# Fitting an antibody Fv to an arginine-rich HTH domain

A surface crowded with arginines poses a problem of chemical balance: burying their charges costs hydration, while the hydrocarbon around them also needs suitable neighbors. The target here was an HTH domain-containing protein from Enterobacteriaceae, and the binder was an antibody Fv.

Target sequence: MAPSSRSRSAERLVDIIIALHRDGNVTRSDLMQKFGITERTVYRDLQALSPIIEHDGKGQYQLLPAYQQNRCTHCPEVNGEAAQE

Starting Fv: VH: QVQLVQSGAEVKKPGASVKVSCKASGYTSTAYEISWVRQAPGQGIEWMGWIMSQDGLTNYAQKVQGRVTMTTDRSTSTAYMDLRSLRSDDTAVYYCARTDSIISFSTGDLYYTEVWGQGTTVTVSS VL: DVVMTQSPLSLPVTLGQPASISCRSSQSLVDDDGDNSLNWFQQRPGQSPRRLIYKASNRDSGVPDRFSGSGSGTDFTLKISRVEAEDVGFYYCMQDHGYTETFGGGTKVEIK

Structure prediction before any mutation:
Amino acid sequence: MAPSSRSRSAERLVDIIIALHRDGNVTRSDLMQKFGITERTVYRDLQALSPIIEHDGKGQYQLLPAYQQNRCTHCPEVNGEAAQE
Amino acid sequence: QVQLVQSGAEVKKPGASVKVSCKASGYTSTAYEISWVRQAPGQGIEWMGWIMSQDGLTNYAQKVQGRVTMTTDRSTSTAYMDLRSLRSDDTAVYYCARTDSIISFSTGDLYYTEVWGQGTTVTVSS
Amino acid sequence: DVVMTQSPLSLPVTLGQPASISCRSSQSLVDDDGDNSLNWFQQRPGQSPRRLIYKASNRDSGVPDRFSGSGSGTDFTLKISRVEAEDVGFYYCMQDHGYTETFGGGTKVEIK
């Protein structure tokens, strides 16, 4: 993945959502290492995802309970198609 | 519309502390970044630090490290900047600025909105 | 840390004429997404700063199209195609690359 692509942020946000769904939670260090990005970039990504995630007060982030199910009842494009794109 | 309203002007003596508030209104999000800057009379803009609302992470400019504490109260949508051990060269107008991350639906790119408070004059004199 | 050098310090201009302000950083401002983390701010007399340009070349909402930003890496320029009376004030570049925010020293734009 090259850092020069505009779509790089979109791909990264999708990958973060997939990781949250797959692993249950992530830390900032996990995301920094996975994507080779700065902590401030991670914070700004997580802020953009704030409608669907929560912070546990100990440095871990997870999906809000409503989005931990197999289907997102609030997403207009359910069944994971929006999340995989 | 969205706005940031800061607390009123302060006159302080050297060695005292000042706590400036920055209240946001018109926002629905509670995950945001607040940056604090100051501008001494006739001078440019100097960054003091930022705070992330979601977990309270801060980063302070080296010049004020050890004398400044930035906090947020998400229940009142208010950010605070507490500057201790005031000196005469802390005389300045202090500004808060709020940044919210927004995803562009058409491209997935991030856009950062930015709104500034009106400024708070702090005068430190003996 | 990152040093931002702005020139000129003072820029007297005739109404309706172009103005150009330069900003140079001590290190590259290309961020993790390949964008330049360089912003331009306007501060009219007695007012709070206002962002004009973000990511080096994108106009913020409500900013007139006579303002344009260009440049990449370490060298950046703000241009005003035709200066109007309301453009009087100070202009600052600012980097928000990484963990700090650094402002340039400012450029005073004045009529004459």
């Amino acid at each position: 993945m090259a850092p020069s692509s505009r779509s790089r942020s979109a791909e990264r946000l999708v990958d973060i959502i997939i990781a949250l769904h797959r692993d249950g939670n992530v830390t900032r260090s996990d995301l920094m290492q996975k994507f080779g990005i700065t902590e401030r970039t991670v914070y700004r990504d997580l802020q953009a995802l704030s409608p669907i995630i929560e912070h546990d007060g100990k440095g871990q982030y997870q999906l809000l309970p409503a989005y931990q199910q197999n289907r997102c009842t609030h997403c207009p494009e359910v069944n994971g198609e929006a999340a995989q794109e | 519309q969205v706005q940031l309203v800061q607390s009123g002007a302060e006159v302080k003596k050297p060695g005292a502390s000042v706590k400036v508030s920055c209240k946001a209104s018109g926002y629905t999000s509670t995950a945001y970044e607040i940056s604090w800057v100051r501008q001494a009379p006739g001078q440019g803009i100097e960054w003091m630090g930022w705070i992330m609302s979601q977990d309270g992470l801060t980063n302070y400019a080296q010049k004020v490290q050890g004398r400044v504490t930035m906090t947020t109260d998400r229940s009142t949508s208010t950010a605070y900047m507490d500057l201790r051990s005031l000196r005469s060269d802390d005389t300045a107008v202090y500004y808060c600025a709020r940044t919210d991350s927004i995803i562009s639906f058409s491209t997935g790119d991030l856009y950062y909105t930015e709104v500034w408070g009106q400024g708070t004059t702090v005068t430190v004199s003996s | 840390d990152v040093v931002m050098t702005q020139s000129p310090l003072s820029l007297p201009v005739t109404l309706g004429q172009p103005a150009s302000i330069s900003c140079r950083s001590s290190q590259s401002l290309v961020d993790d997404d390949g964008d330049n983390s360089l912003n331009w701010f306007q501060q009219r007399p007695g007012q709070s700063p206002r962002r004009l340009i973000y990511k080096a070349s994108n106009r913020d909402s409500g900013v007139p199209d006579r303002f344009s930003g260009s440049g990449s890496g370490t060298d950046f320029t703000l241009k005003i195609s035709r200066v109007e009376a309301e453009d009087v004030g100070f202009y600052y570049c600012m980097q928000d690359h990484g963990y700090t925010e650094t402002f340039g020293g400012g450029t005073k734009v004045e009529i004459k």

All structures were computer models, and the effects on binding were predicted from them rather than measured. Binder residues are marked HC (heavy chain) or LC (light chain), numbered sequentially along each chain; unmarked residues belong to the target. Each round applied replacements to the reference, the best design up to that point.

## The Arg40 and Tyr43 helix face

Round 1 asked what would happen were the binder to take on HC E33Q with LC D32E/D96E, and the prediction was essentially no change in binding. In CDR-H1, HC Gln33 traded salt bridges with Arg40 and Arg44 for a hydrogen bond to Arg40. In CDR-L3, the longer LC Glu96 paired with both arginines, where aspartate had reached only Arg44, perhaps compensating. LC Glu32 preserved the CDR-L1 contacts around Thr38 and Thr41. The starting design remained the reference.

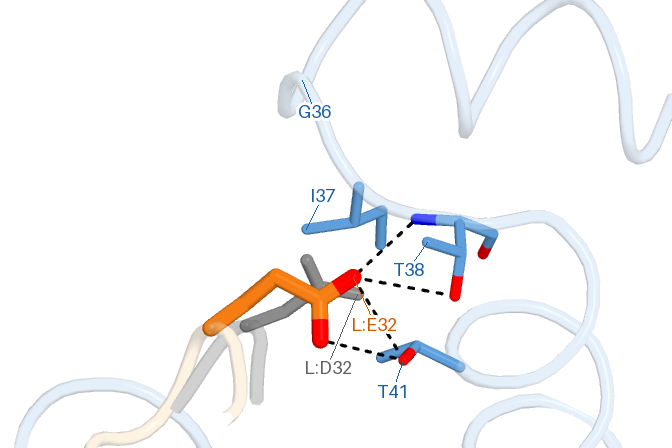
LC D32E beside target Ile37, Thr38 and Thr41, with the old side chain gray, the new one orange and target residues blue. These views use one predicted model apiece and draw its polar contacts as dashes; the text counts only contacts that most of the models share.

In round 2, the predicted verdict on HC L57S with LC E101D was improved binding. HC Leu57 in CDR-H2 had only grazed Glu39, whereas serine lay against Tyr43 and hydrogen-bonded to it. LC Asp101 in CDR-L3 kept the salt bridge to Arg40. HC Gln54 also engaged Leu46, although HC Glu33 lost its bridge to Arg44. Neither replacement could be credited alone, and both entered the reference.

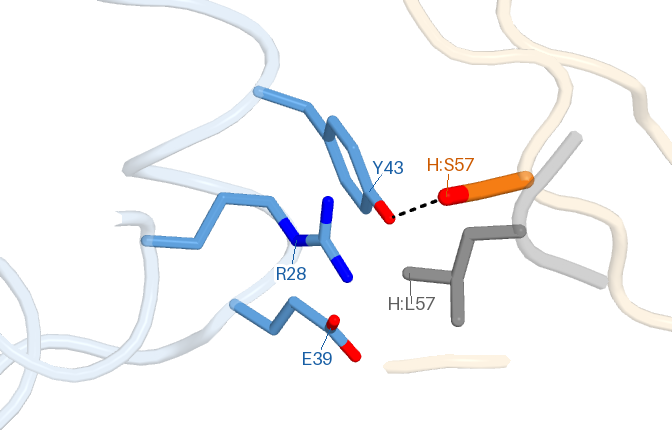
HC L57S with target Arg28, Glu39 and Tyr43.

Compared with this reference, round 3's HC S57I showed a predicted loss of affinity. Isoleucine still rested on Tyr43 but had no hydroxyl for the hydrogen bond, and HC Gln54 let go of Leu46. A small polar side chain seemed to suit this spot better than leucine or isoleucine, and serine stayed.

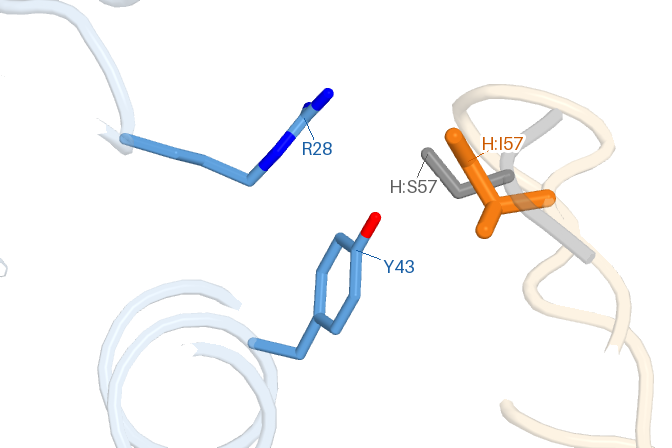
HC S57I with target Arg28 and Tyr43.

Round 4 evaluated LC Y99P, and the computed call was favorable. The CDR-L3 tyrosine had packed against Glu39, while proline merely brushed Arg40. Elsewhere, HC Gln54 gained a hydrogen bond to the Gln47 backbone. Proline may have restrained the loop in a useful shape, but the local contacts did not explain the gain. It was carried forward.

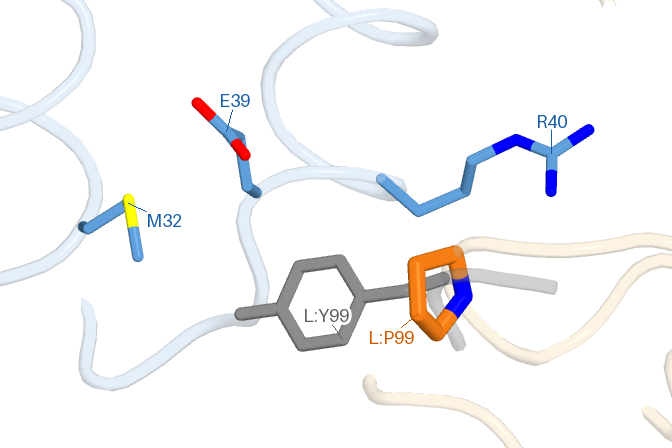
LC Y99P with target Met32, Glu39 and Arg40.

## The strand edge and CDR-H3

Were the binder to take on HC D55E, round 5 predicted, binding would stay about the same. Both acids at this CDR-H2 position formed a salt bridge with Arg28, lay against the strand residues His55 and Tyr61, and hydrogen-bonded to Tyr61. The extra methylene added packing on Arg28, but the carboxylate apparently did the same job at either length. The reference was unchanged.

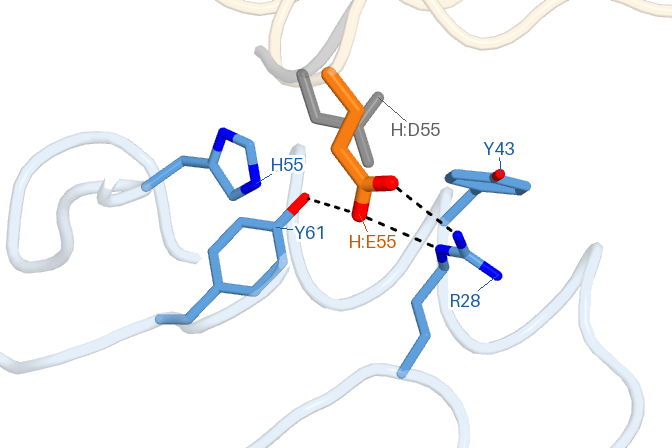
HC D55E with target Arg28, Tyr43, His55 and Tyr61.

The modelled verdict on HC D55E/S101V/F105L in round 6 was improved binding. HC Glu55 retained the aspartate's partners. In CDR-H3, HC Ser101 had bonded to Gln47 and Ala48 through its backbone, whereas valine packed against Arg44, Gln47 and Ala48. HC Leu105 gave up phenylalanine's contact with Ile52 and found no lasting partner. Since HC D55E alone had been neutral, valine's nonpolar fit against the helix was a plausible, though unisolated, cause. All three replacements were adopted.

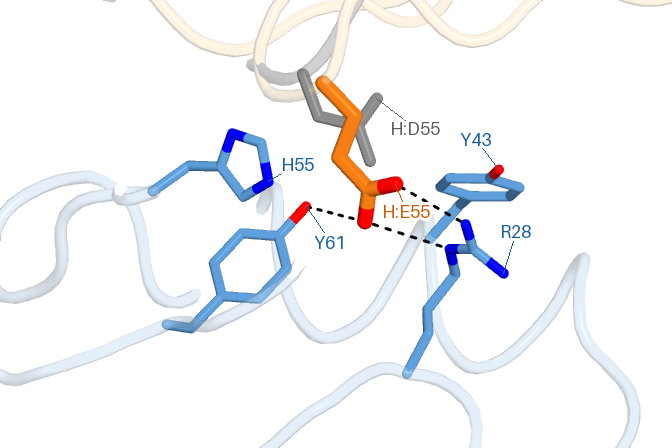
HC D55E, one of this round's replacements, with target Arg28, Tyr43, His55 and Tyr61.

## Around Arg44, Ala48 and Leu13

Against the updated reference, round 7's LC S37W showed no appreciable change in predicted affinity. The CDR-L1 serine had scarcely reached Arg44, and tryptophan packed against it. However, HC Val101 lost its own contact with that arginine and LC Asp32 loosened at Thr38 and Thr41, so the changes may have cancelled. Tryptophan was not kept.

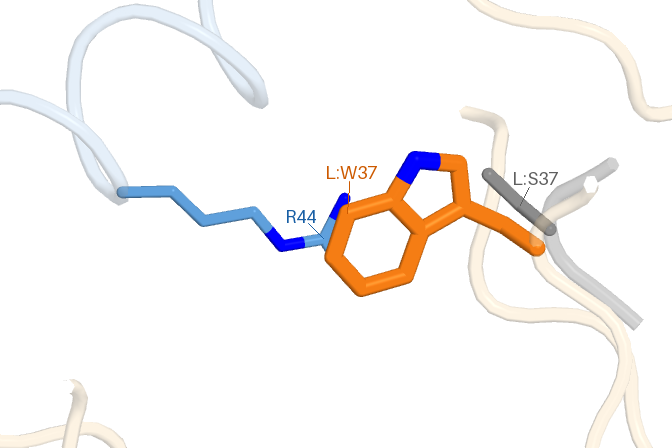
LC S37W with target Arg44.

Round 8 assessed HC S29A/I103R/L110F, and the predicted call was unfavorable. HC Ala29 lost serine's faint contact with Ser50. In CDR-H3, HC Ile103 had skimmed Leu13 and Ala48, while arginine packed on Ala10 and Leu13, bringing positive charge to a nonpolar patch on an already basic helix. HC Phe110 grazed only Ser9, where leucine had also brushed Leu13 and Ala48, and HC Val101 came off Arg44. The cause could not be isolated, and the set was dropped.

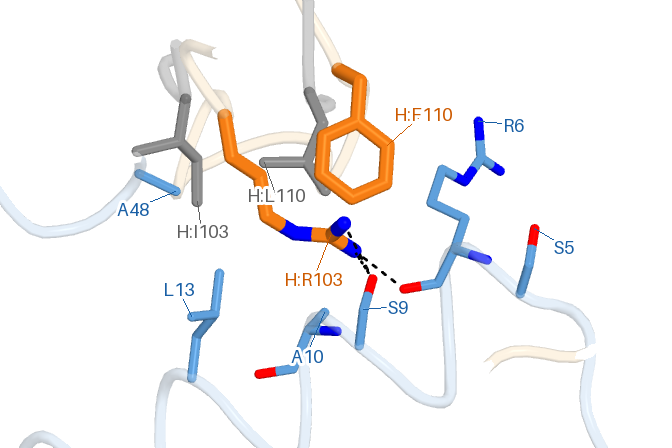
HC I103R/L110F with target Ser5, Arg6, Ser9, Ala10, Leu13 and Ala48.

Were HC M52L/V101S/L110I introduced, as in round 9, the expected result would be weaker binding. HC Leu52 packed on Tyr43 as methionine had, and HC Ile110 remained peripheral, just touching Leu13. Restoring HC Ser101 exchanged valine's packing along the helix for a backbone hydrogen bond to Ala48. This supported the reading of round 6 without proving it, since HC Gln54 and HC Ser57 also lost packing. The reference stood.

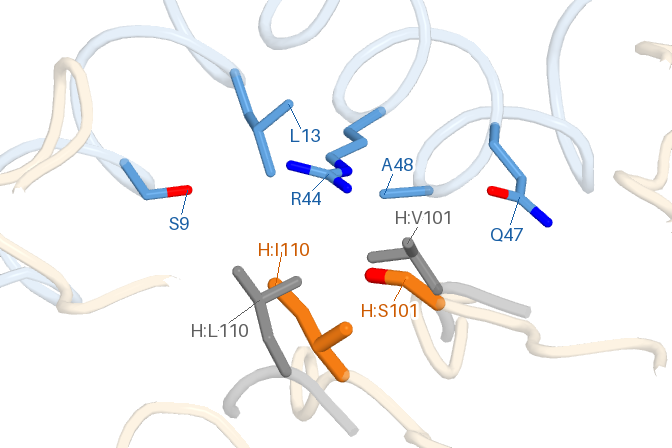
HC V101S/L110I with target Ser9, Leu13, Arg44, Gln47 and Ala48.

## The light-chain loops and their neighbors

For LC T100N/D101S in round 10, the computed verdict was reduced binding. LC position 100 made only glancing contact with Arg40 as either threonine or asparagine. LC Ser101 hydrogen-bonded to Arg40 but could not balance its charge as aspartate had, which seemed the likelier cost. Neither replacement was retained.

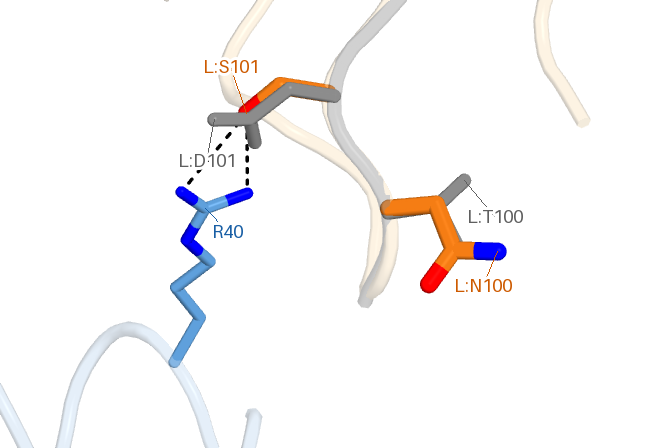
LC T100N/D101S with target Arg40.

Relative to the reference, the binder carrying LC D35W in round 11 showed about the same predicted affinity. The CDR-L1 aspartate's hydrogen bond to Ser5 disappeared, and tryptophan made no persistent target contact. CDR-H3 meanwhile picked up contacts with Ser7, Ser9 and Leu13. The bond to Ser5 appeared dispensable or readily offset, and the reference did not change.

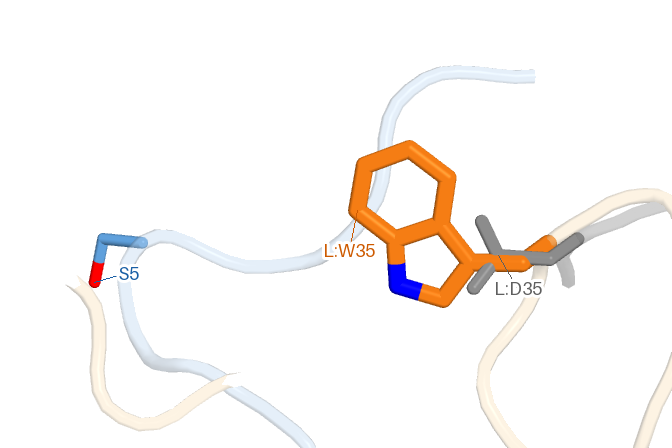
LC D35W with target Ser5.

LC D33S/H97Q was evaluated in round 12, and the predicted call was neutral. LC Asp33 in CDR-L1 had formed a salt bridge with Arg12 and contacted Ser5, Arg8 and Ser9; serine kept just a hydrogen bond to Arg12. LC Gln97 grazed Arg44 where histidine had grazed Arg40. This salt bridge thus seemed replaceable, although new heavy-chain contacts with Tyr43, Gln47 and Ala48 may have masked a cost. The pair was set aside.

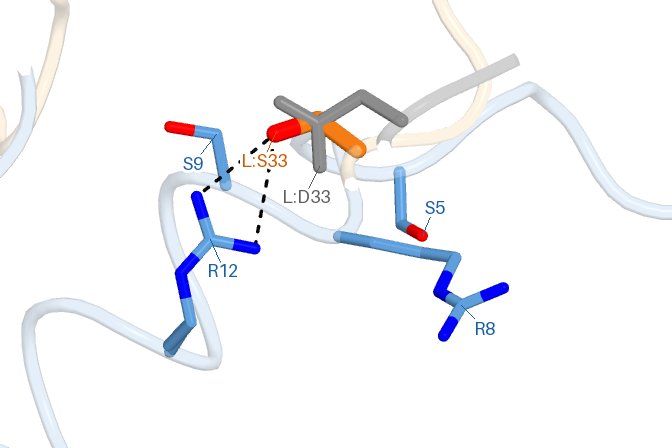
LC D33S with target Ser5, Arg8, Ser9 and Arg12.

Were the binder given HC Y32F/S57I with LC D33Y, the result predicted in round 13 would be a large loss of binding. HC position 32 in CDR-H1 stayed marginal near Gln47. HC Ile57 lost serine's hold on Tyr43 and only brushed Arg28. LC Tyr33 gave up the Arg12 salt bridge, though it packed on Ser9, Arg12 and Thr41 and hydrogen-bonded to Arg12 and Asp45. HC S57I had already been unfavorable alone, but the contacts did not explain the deeper loss. None was adopted.

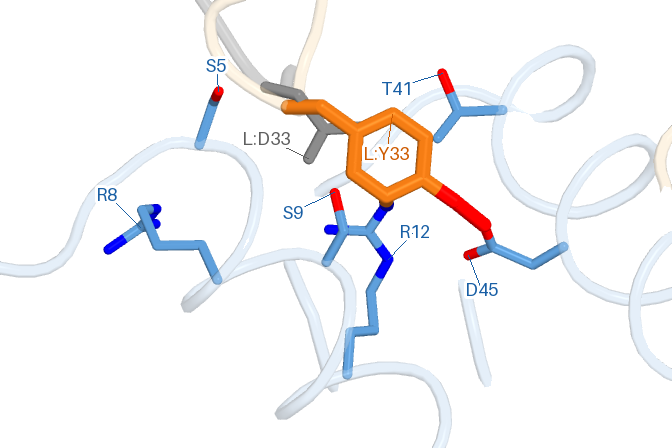
LC D33Y with target Ser5, Arg8, Ser9, Arg12, Thr41 and Asp45.

## The loops surrounding Arg40

The predicted verdict on LC D101I in round 14 was reduced binding. Aspartate's salt bridge to Arg40 gave way to a faint nonpolar contact, and HC Trp50 and LC Gly98 also lost their hold on that arginine. New packing on Leu13 and Arg44 apparently did not compensate. Together with round 10, this suggested that LC position 101 needed a negative charge, and aspartate remained.

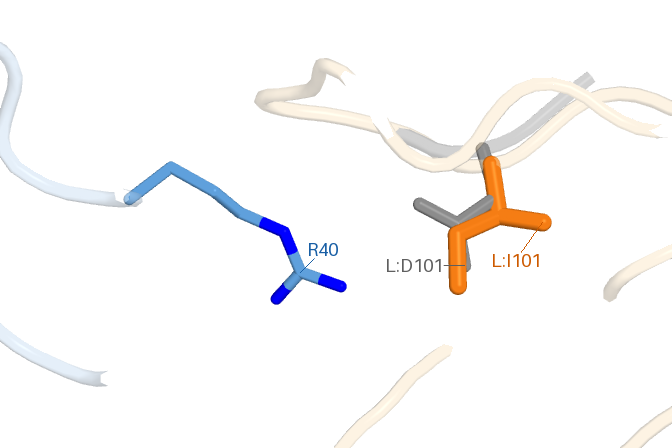
LC D101I with target Arg40.

In comparison with the reference, round 15's HC E33N/L110F with LC G98E showed a large loss of predicted affinity. HC Asn33 surrendered the Arg40 salt bridge and merely skirted Gln47. LC Glu98 kept glycine's backbone hydrogen bond to Arg40 without supplying a substitute bridge. HC Phe110 packed more closely than leucine on Leu13 and Ala48, but HC Trp50 left Arg40 and HC Gln54 left His55 and Tyr61. Disruption around Arg40 was a plausible contributor, and the set was discarded.

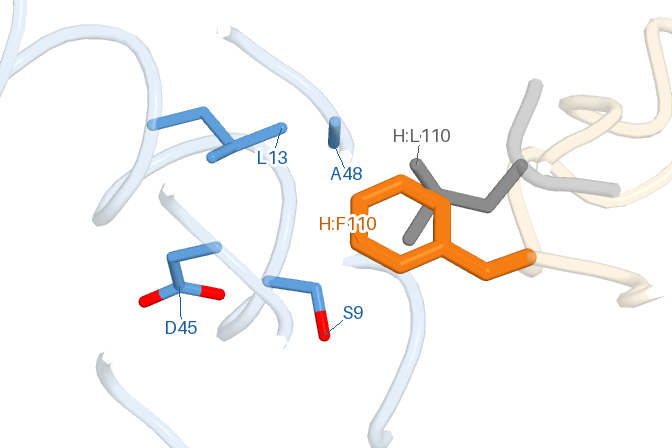
HC L110F with target Ser9, Leu13, Asp45 and Ala48.

## The whole interface

The best design was the reference established in round 6, carrying HC D55E/L57S/S101V/F105L and LC Y99P/E101D. It had a confidently modelled interface and was predicted to bind far better than the starting Fv.

Final Fv: VH: QVQLVQSGAEVKKPGASVKVSCKASGYTSTAYEISWVRQAPGQGIEWMGWIMSQEGSTNYAQKVQGRVTMTTDRSTSTAYMDLRSLRSDDTAVYYCARTDVIISLSTGDLYYTEVWGQGTTVTVSS VL: DVVMTQSPLSLPVTLGQPASISCRSSQSLVDDDGDNSLNWFQQRPGQSPRRLIYKASNRDSGVPDRFSGSGSGTDFTLKISRVEAEDVGFYYCMQDHGPTDTFGGGTKVEIK

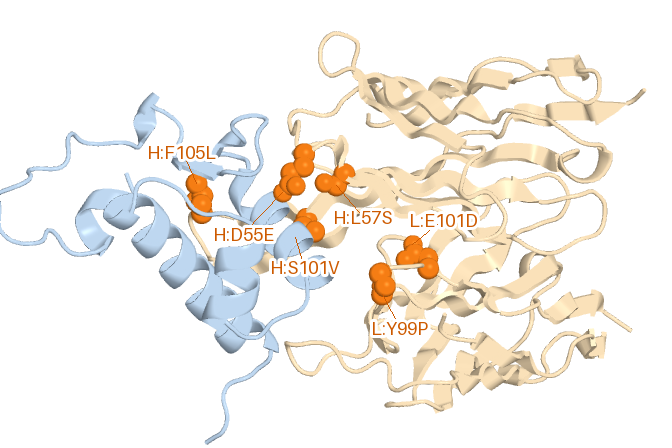
The final complex, with the target pale blue, the binder pale orange and side chains differing from the start as orange spheres.

The predictions favored surrounding Arg40 with carboxylates at LC 101 and HC 33 and the ring of HC Trp50. The evidence was clearest at LC 101, since the charge at HC 33 was removed only in mixed rounds, one of them neutral. LC Asp96 paired with Arg44, and either acid at HC 55 served Arg28 and Tyr61. LC Asp32 held Thr38 and Thr41, while LC positions 33 and 35 seemed more forgiving.

Beside Tyr43, the models favored a small hydrogen-bonding serine at HC 57, with HC Trp50 and HC Met52 providing packing. They also favored proline at LC 99 and, less certainly, a compact nonpolar valine at HC 101. They argued against neutralizing LC 101 or placing a branched hydrophobe at HC 57, and they offered no reward for the tryptophans tried in CDR-L1 or for the combinations that added bulk near Leu13.